Researcher: The target is a DUF7884 domain-containing protein from Bacteria candidate phyla.

Target sequence: MGISAQRAVPILRRLFGHLPSGVAFRLWDGAPVTLGAGAPACTVVLHRPETFSRLVRDPSPLNFAEAYVEGDIDIEGDLFAAMRLANSIEDLRVSFVDRVRILLALVRG

Starting nanobody, numbered sequentially: EVQLVESGGGLVQAGESLRLSCAASGSTFIILFTGWYRQPPGKQREGVAAISGHGRTSYAESVKGRFAISKANAKNTVYLQMNSLRPEDTAVYYCKVWVGVSWYWGQGTQVTVSS

Here is the predicted structure of the unmutated complex.
């Protein structure tokens, strides 16, 4: 069962809302979501709720790469902004994974 | 392991062209992104041009209309065509490749543009 786009927004805001650069998402219902500080230079397109749930559950580079190759994720806009975003996520990986675990524990709890 | 070989650098006059190549070799892999970066003398490394696995491209404003990035998937090679070169384009040029779970940098190739 896939998470609704409406319920995904608060999770995205908690995970990406503190980034110094802006990032935009376009979810599977077509809804745009803008997060972080500043104007977004790229948009991450998420076509399926299952892909979102899988990436939240295991936010690894391998899972991202598979979703990208399969066409479940696309990236529009400035590719250098997208690469800077990826570097920021890698730099915060331990904190990001711990935050995801905490969110999942609270939701299931 | 992925090995990157950059080539095509050299000394040219302003207004001339160069074509840089970044060839990837090693184990079987899927390239997700390739970017060209440059480091001018005494300055920080900056992005120049990038191409995605889906074929989207991005350029720095300073090179739009003069530089073109392309790829030859069958050869695992990405090219940077640099036209109308200016002395300000003088830098060490590096390719950066995102492969599966890792990223790799090339060793760099010198481009020098004299007036």
């Amino acid at each position: 069962m896939g998470i609704s786009a409406q319920r995904a927004v608060p999770i995205l805001r908690r995970l990406f809302g503190h980034l110094p650069s802006g990032v935009a998402f376009r979810l599977w219902d077509g809804a745009p979501v803008t997060l972080g500080a500043g104007a977004p230079a790229c948009t991450v397109v998420l076509h399926r709720p299952e892909t979102f749930s899988r990436l939240v559950r295991d936010p690894s580079p391998l899972n991202f790469a598979e979703a990208y190759v399969e066409g479940d994720i696309d990236i529009e806009g400035d590719l250098f902004a997208a690469m800077r975003l990826a570097n920021s996520i890698e730099d915060l990986r331990v904190s990001f994974v711990d935050r995801v675990r905490i969110l999942l524990a609270l939701v299931r709890g | 392991e992925v090995q990157l070989v950059e080539s095509g650098g050299g000394l040219v006059q302003a207004g001339e062209s160069l074509r840089l190549s970044c060839a990837a070799s090693g184990s079987t892999f899927i390239i997700l992104f390739t970017g060209w970066y440059r480091q001018p003398p005494g300055k920080q490394r900056e992005g120049v041009a990038a191409i995605s696995g889906h074929g989207r491209t991005s350029y720095a404003e300073s090179v739009k209309g003069r530089f073109a990035i392309s790829k030859a998937n069958a050869k695992n090679t990405v090219y940077l065509q640099m036209n109308s070169l200016r002395p300000e384009d003088t830098a060490v040029y590096y390719c950066k490749v995102w492969v599966g779970v890792s990223w790799y940098w090339g060793q760099g190739t010198q481009v020098t543009v004299s007036s």

Modeller: Every structure and outcome here is computed, not measured in a laboratory.

Researcher: The first candidate changes the binder's Leu32 to Asp and Ser58 to Arg. Gain or loss for binding?

Modeller: A large predicted loss, with no reliable pose. Leu32 in CDR1 rested on target Ala65, while Ser58 in CDR2 lay against target Leu79 and Phe80, hydrogen-bonding to the Leu79 backbone. Charges probably suit these nonpolar patches poorly, though either replacement could be responsible.

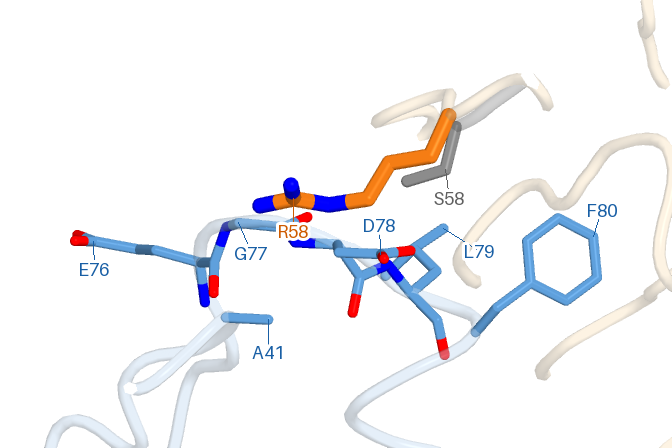
Ser58 to Arg overlaid on the earlier pose near target Leu79 and Phe80, with the old side chain gray, the new orange and the target blue. Here and below, any dashes link polar atoms that lie close in one sampled model; the text goes by what most predictions agree on, which may be fewer bonds.

Researcher: Does Leu32 to Met with His54 to Tyr help or harm?

Modeller: It harms predicted binding. Met32 adds contact with target Tyr68, and Tyr54 in CDR2 bonds to the target backbone at Tyr68 and Gly71. But target Asp74 loses both its hydrogen bond to His54 and its salt bridge to binder Arg56, which may outweigh the additions.

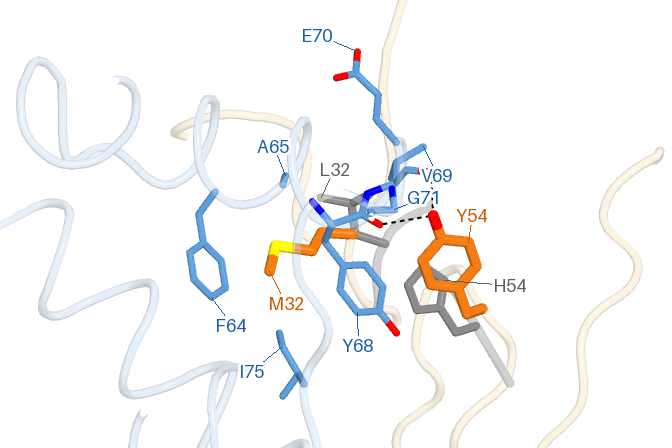
His54 to Tyr and Leu32 to Met near target Ala65, Tyr68 and Gly71.

Researcher: Ser102 to Arg: good idea or bad?

Modeller: Neither; computed affinity holds steady. This CDR3 serine had no stable contact, and arginine only grazes target Glu90, although binder Trp103 gains contact with target Met83. The starting nanobody remains the working design.

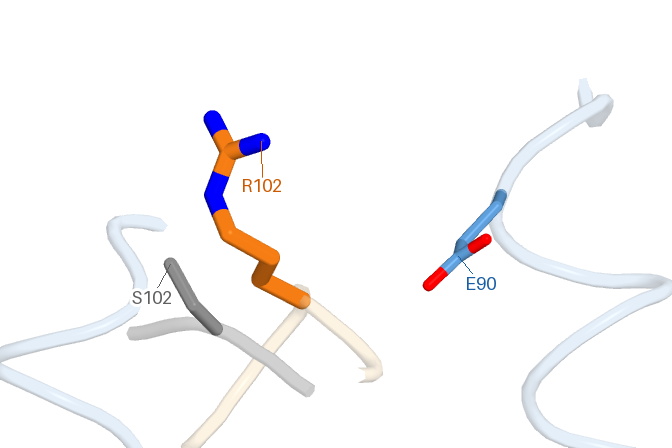
Ser102 to Arg near target Glu90.

Researcher: With Phe33 to Tyr, is binding weaker or stronger?

Modeller: Much weaker, by prediction, and the pose becomes uncertain. Phe33 in CDR1 nestled against target Tyr68 and Ile75. Tyrosine adds only a hydroxyl, so this hydrophobic site apparently lacks room or a partner for it.

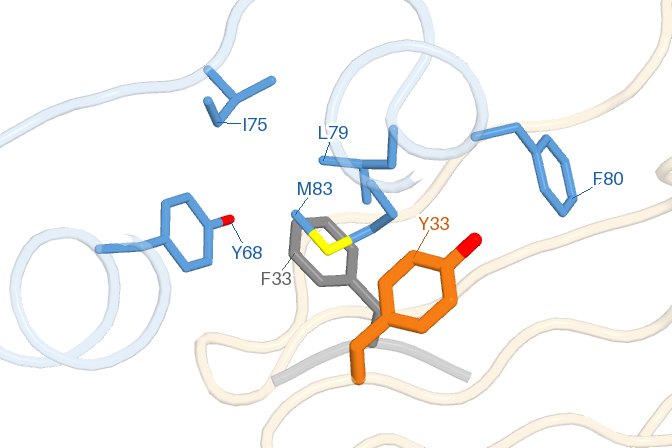
Phe33 to Tyr among target Tyr68, Ile75 and Leu79.

Researcher: Are Phe33 to Leu, Gly53 to Ala and Ser58 to Gly together a gain or a loss?

Modeller: A large modelled loss, without a dependable pose. The replacements remove the ring against target Tyr68 and Ile75, add a methyl where CDR2 skimmed Tyr68, and delete the serine side chain beside target Leu79. Their effects cannot be separated.

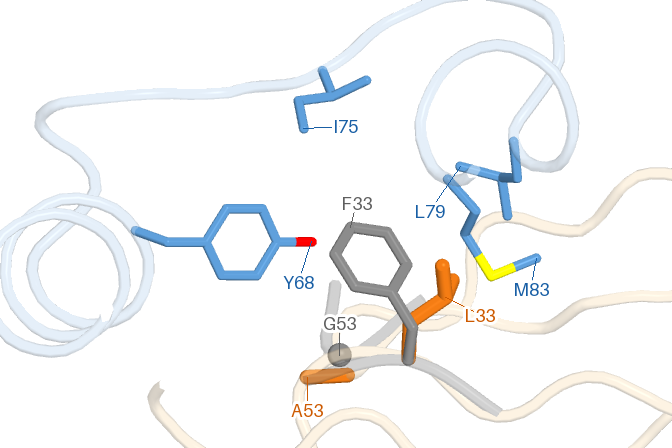
Phe33 to Leu and Gly53 to Ala overlaid on the earlier pose near target Tyr68 and Ile75.

Researcher: Tell me whether Gly53 to Phe helps or harms.

Modeller: It helps predicted binding. Glycine hardly reached target Tyr68, whereas the ring covers target Val69, plausibly burying more hydrophobic surface. Binder Ile30 leaves Val69 and the bonds to target Asp74 disappear, but Arg56 gains a hydrogen bond to the target's Gly77 backbone. This becomes the working design.

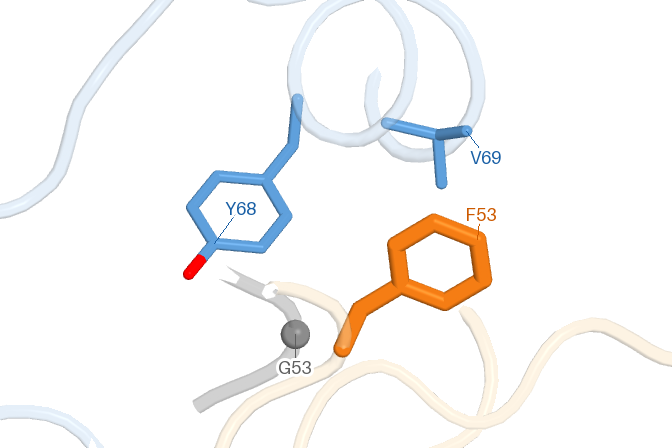
Gly53 to Phe beside target Tyr68 and Val69.

Researcher: On that background, is Ser102 to Arg a good idea or bad?

Modeller: Neither; expected affinity is about level. Both side chains merely brush target Glu90, so the opposite charges seem to offer little. Ser102 stays.

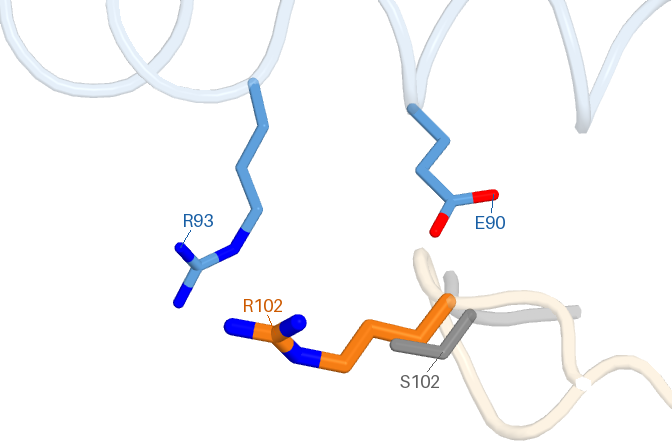
Ser102 to Arg near target Glu90 and Arg93.

Researcher: Do Ala50 to Ile, His54 to Trp and Lys96 to Ser weaken or strengthen binding?

Modeller: They greatly weaken it in the prediction, leaving no trustworthy pose. Ala50 in CDR2 sat against target Leu79 and Phe80, His54 against Tyr68 and Val69, and Lys96 in CDR3 hydrogen-bonded to target Asn87. Crowding or the loss of that bond could explain it.

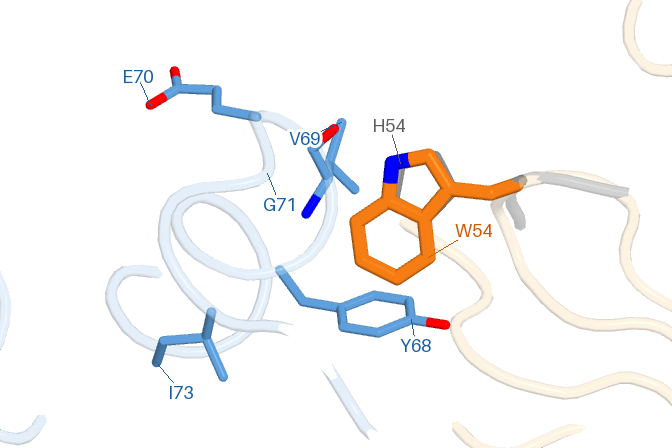
His54 to Trp overlaid on the earlier pose near target Tyr68 and Val69.

Researcher: Ser102 to Lys with Trp103 to Phe: gain or loss?

Modeller: Seemingly a wash in the prediction, so neither is kept. Lysine, like serine, scarcely meets target Glu90. Trp103 in CDR3 spanned target Met83, Ala86, Asn87 and Glu90, hydrogen-bonding to the last two; phenylalanine retains only packing against Asn87. The contacts do not explain why this costs so little.

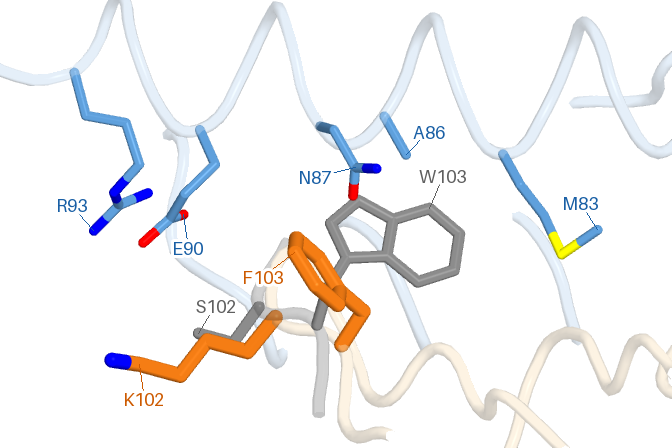
Trp103 to Phe and Ser102 to Lys near target Asn87 and Glu90.

Researcher: Does Leu32 to Asn with Phe33 to Leu help or harm?

Modeller: It harms computed binding greatly. Polar Asn32 loosens the contact with target Ala65. Leu33 keeps target Leu79 and Met83 but no longer reaches Tyr68 or Ile75, and Arg56 loses its bond to target Gly77. Together they probably leave the hydrophobic surface underfilled.

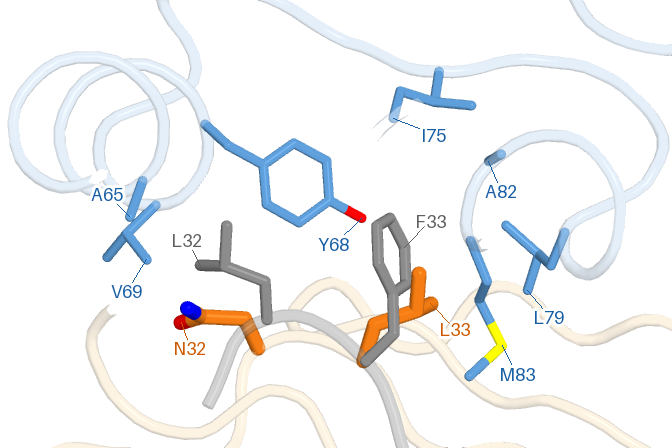
Phe33 to Leu and Leu32 to Asn near target Ala65, Tyr68 and Leu79.

Researcher: Thr34 to Gln with Ser52 to Tyr: good idea or bad?

Modeller: Predicted affinity drops sharply, and no convincing pose emerges. Thr34 in CDR1 lightly touched target Met83, and Ser52 in CDR2 lay against target Leu79. Both replacements are bulkier, so crowding is plausible.

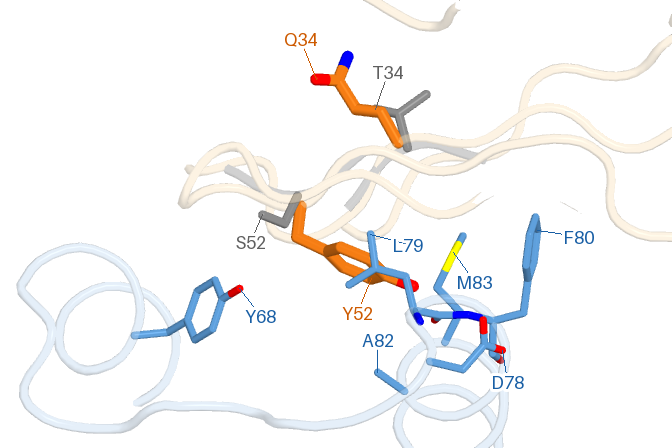
Ser52 to Tyr and Thr34 to Gln overlaid on the earlier pose near target Leu79 and Met83.

Researcher: With Leu32 to Tyr and Trp103 to Tyr, is binding weaker or stronger than the working design's?

Modeller: Weaker, as modelled. Tyr32 keeps target Ala65 and adds Val69, but Tyr103 retains only Asn87 of tryptophan's partners, and framework Tyr37 leaves target Met83. Phe103 shed similar contacts without penalty, so those at position 103 are an incomplete explanation.

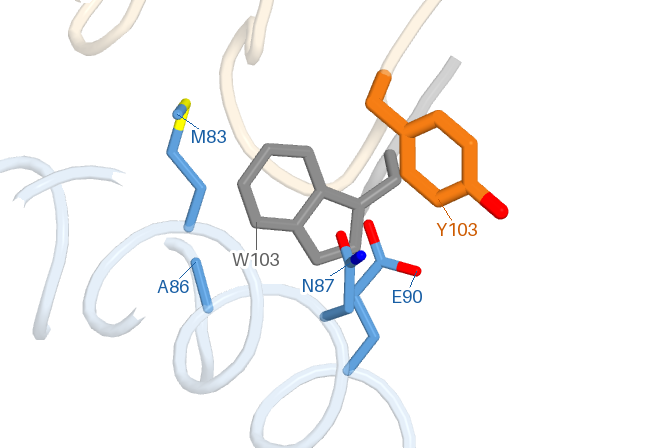
Trp103 to Tyr near target Met83, Asn87 and Glu90.

Researcher: Is Leu32 to Val with Val101 to Gly a gain or a loss?

Modeller: A predicted gain, and both enter the working design. Val32 keeps target Ala65 and adds Tyr68. Gly101 in CDR3 largely releases target Pro61, while binder Trp98 settles onto Pro61 and Ala65, and Ser52 onto Tyr68. Smaller side chains may let neighbours approach, though neither replacement can be credited alone.

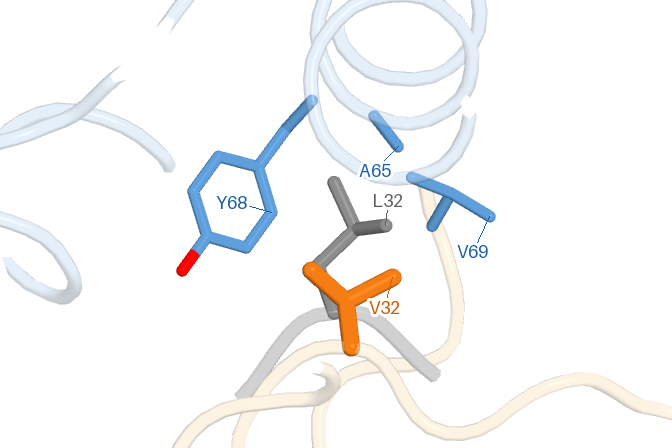
Leu32 to Val near target Ala65 and Tyr68.

Researcher: Does His54 to Arg help or harm?

Modeller: It harms expected binding. Arginine forms a salt bridge with target Asp74 and bonds to the Ile73 backbone, but gives up histidine's contact with Val69 and bond to the Tyr68 backbone. Binder Phe33 also leaves Tyr68, and Tyr37 leaves target Met83. The salt bridge apparently cannot repay that.

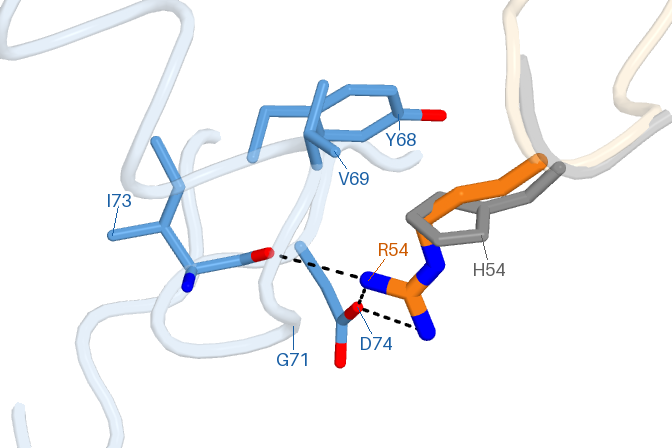
His54 to Arg near target Tyr68, Ile73 and Asp74.

Researcher: Ser52 to Asn with Trp103 to Phe: good idea or bad?

Modeller: Computed affinity drops. Asn52 preserves serine's hydrogen bond to target Tyr68 but not its packing there. Phe103 extends beyond target Met83 and Asn87 to Ala86 and Glu90, yet Trp98 comes off target Pro61 and Ala65, which may be the cost.

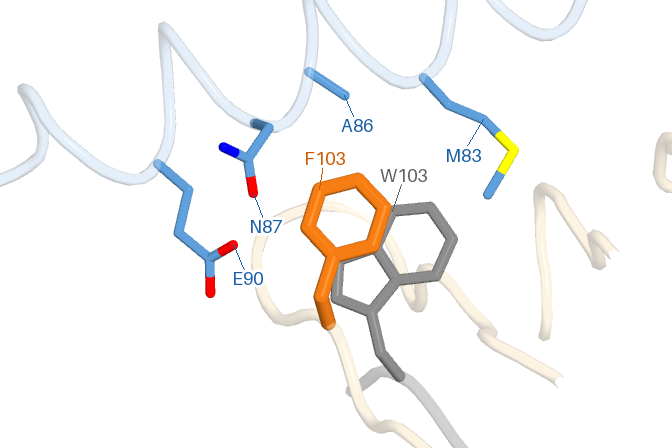
Trp103 to Phe near target Met83, Ala86 and Glu90.

Researcher: Do Ser52 to Asn, Gly100 to Ser and Trp103 to Phe weaken or strengthen the working design's binding?

Modeller: They weaken it, by prediction. Asn52 retains serine's contacts and Phe103 again spreads along the helix. Gly100 in CDR3 skimmed target Pro61, Leu62 and Ala65, whereas serine brushes only Leu62, and Tyr37 loses target Met83. These changes identify no clear cause.

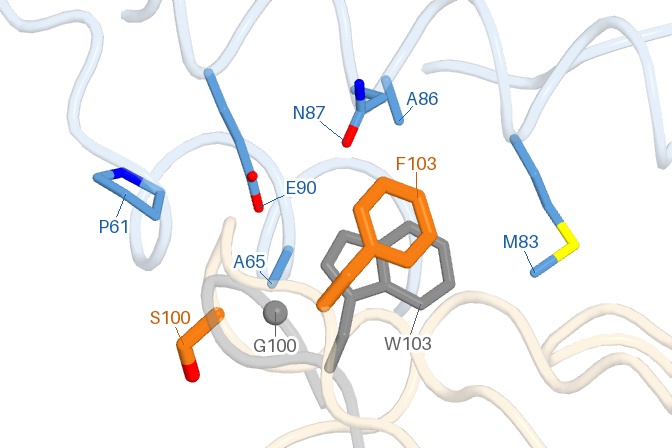
Trp103 to Phe and Gly100 to Ser near target Pro61, Ala65 and Met83.

Researcher: Ser52 to Asn, His54 to Arg and Trp103 to Phe: gain or loss?

Modeller: A predicted gain, so all three are kept. Asn52 holds the hydrogen bond to target Tyr68. Arg54 now bonds to the Tyr68 backbone, as histidine did, instead of reaching for Asp74. Phe103 adds target Ala86 and a bond from its own backbone to Glu90. Binder Phe29, Phe53 and Ser58 gain packing against target Leu62, Tyr68 and Phe80, respectively. Arg54 alone and the other two as a pair both fared worse, so the benefit appears to depend on combining them.

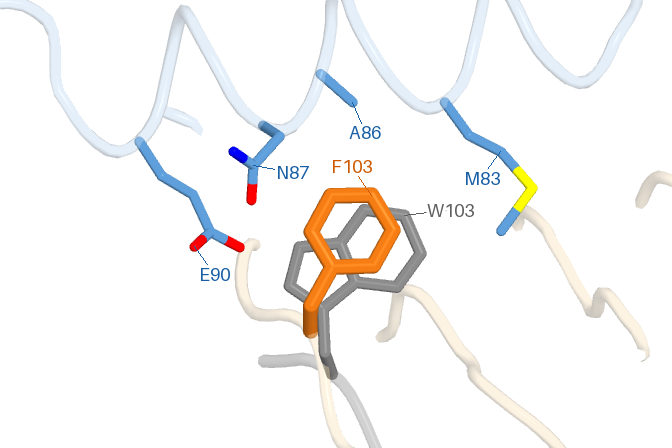
Trp103 to Phe near target Met83, Ala86, Asn87 and Glu90.

Researcher: Which design is best overall?

Modeller: That last candidate, predicted to bind far better than the start, with a confidently modelled interface. It carries Val32, Asn52, Phe53, Arg54, Gly101 and Phe103.

Final sequence: EVQLVESGGGLVQAGESLRLSCAASGSTFIIVFTGWYRQPPGKQREGVAAINFRGRTSYAESVKGRFAISKANAKNTVYLQMNSLRPEDTAVYYCKVWVGGSFYWGQGTQVTVSS

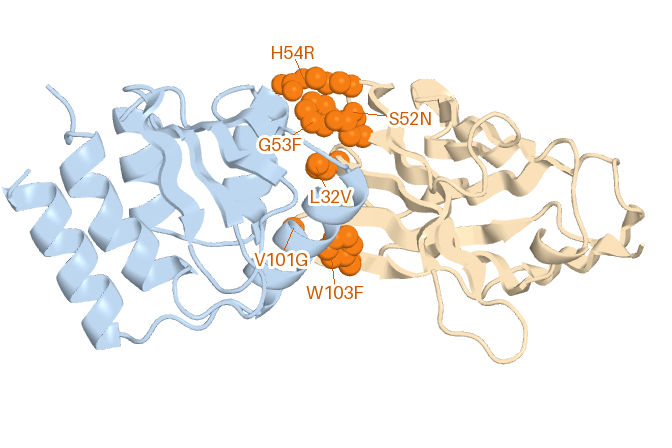
The final complex, with the target pale blue, the binder pale orange and side chains that differ from the start as orange spheres.

Researcher: What does this target want from a binder?

Modeller: The predictions favor hydrophobic coverage of its helices, edged with hydrogen bonds. Phe33 lies centrally against target Tyr68, Leu79, Ala82 and Met83, supported by compact Val32 and aromatic Phe53 around Tyr68 and Val69. Small Ala50 and Ser58, with Tyr37, cover target Leu79 and Phe80. Trp98, accompanied by Gly101, covers target Pro61 and Ala65, while Phe103 lies along Met83 to Asn87. Asn52 and Arg54, favored in combination with Phe103, bond to Tyr68, and Arg56 to the target backbone at Ile75 and Gly77.

The predictions disfavor tyrosine at binder position 33. Leucine there, Asp or Asn at 32, and bulky residues at 50, 52 or 58 also look risky, though they appear only alongside other replacements. Positive charge at 102 brings no predicted benefit, and a salt bridge to target Asp74 seems not worth sacrificing packing around Tyr68.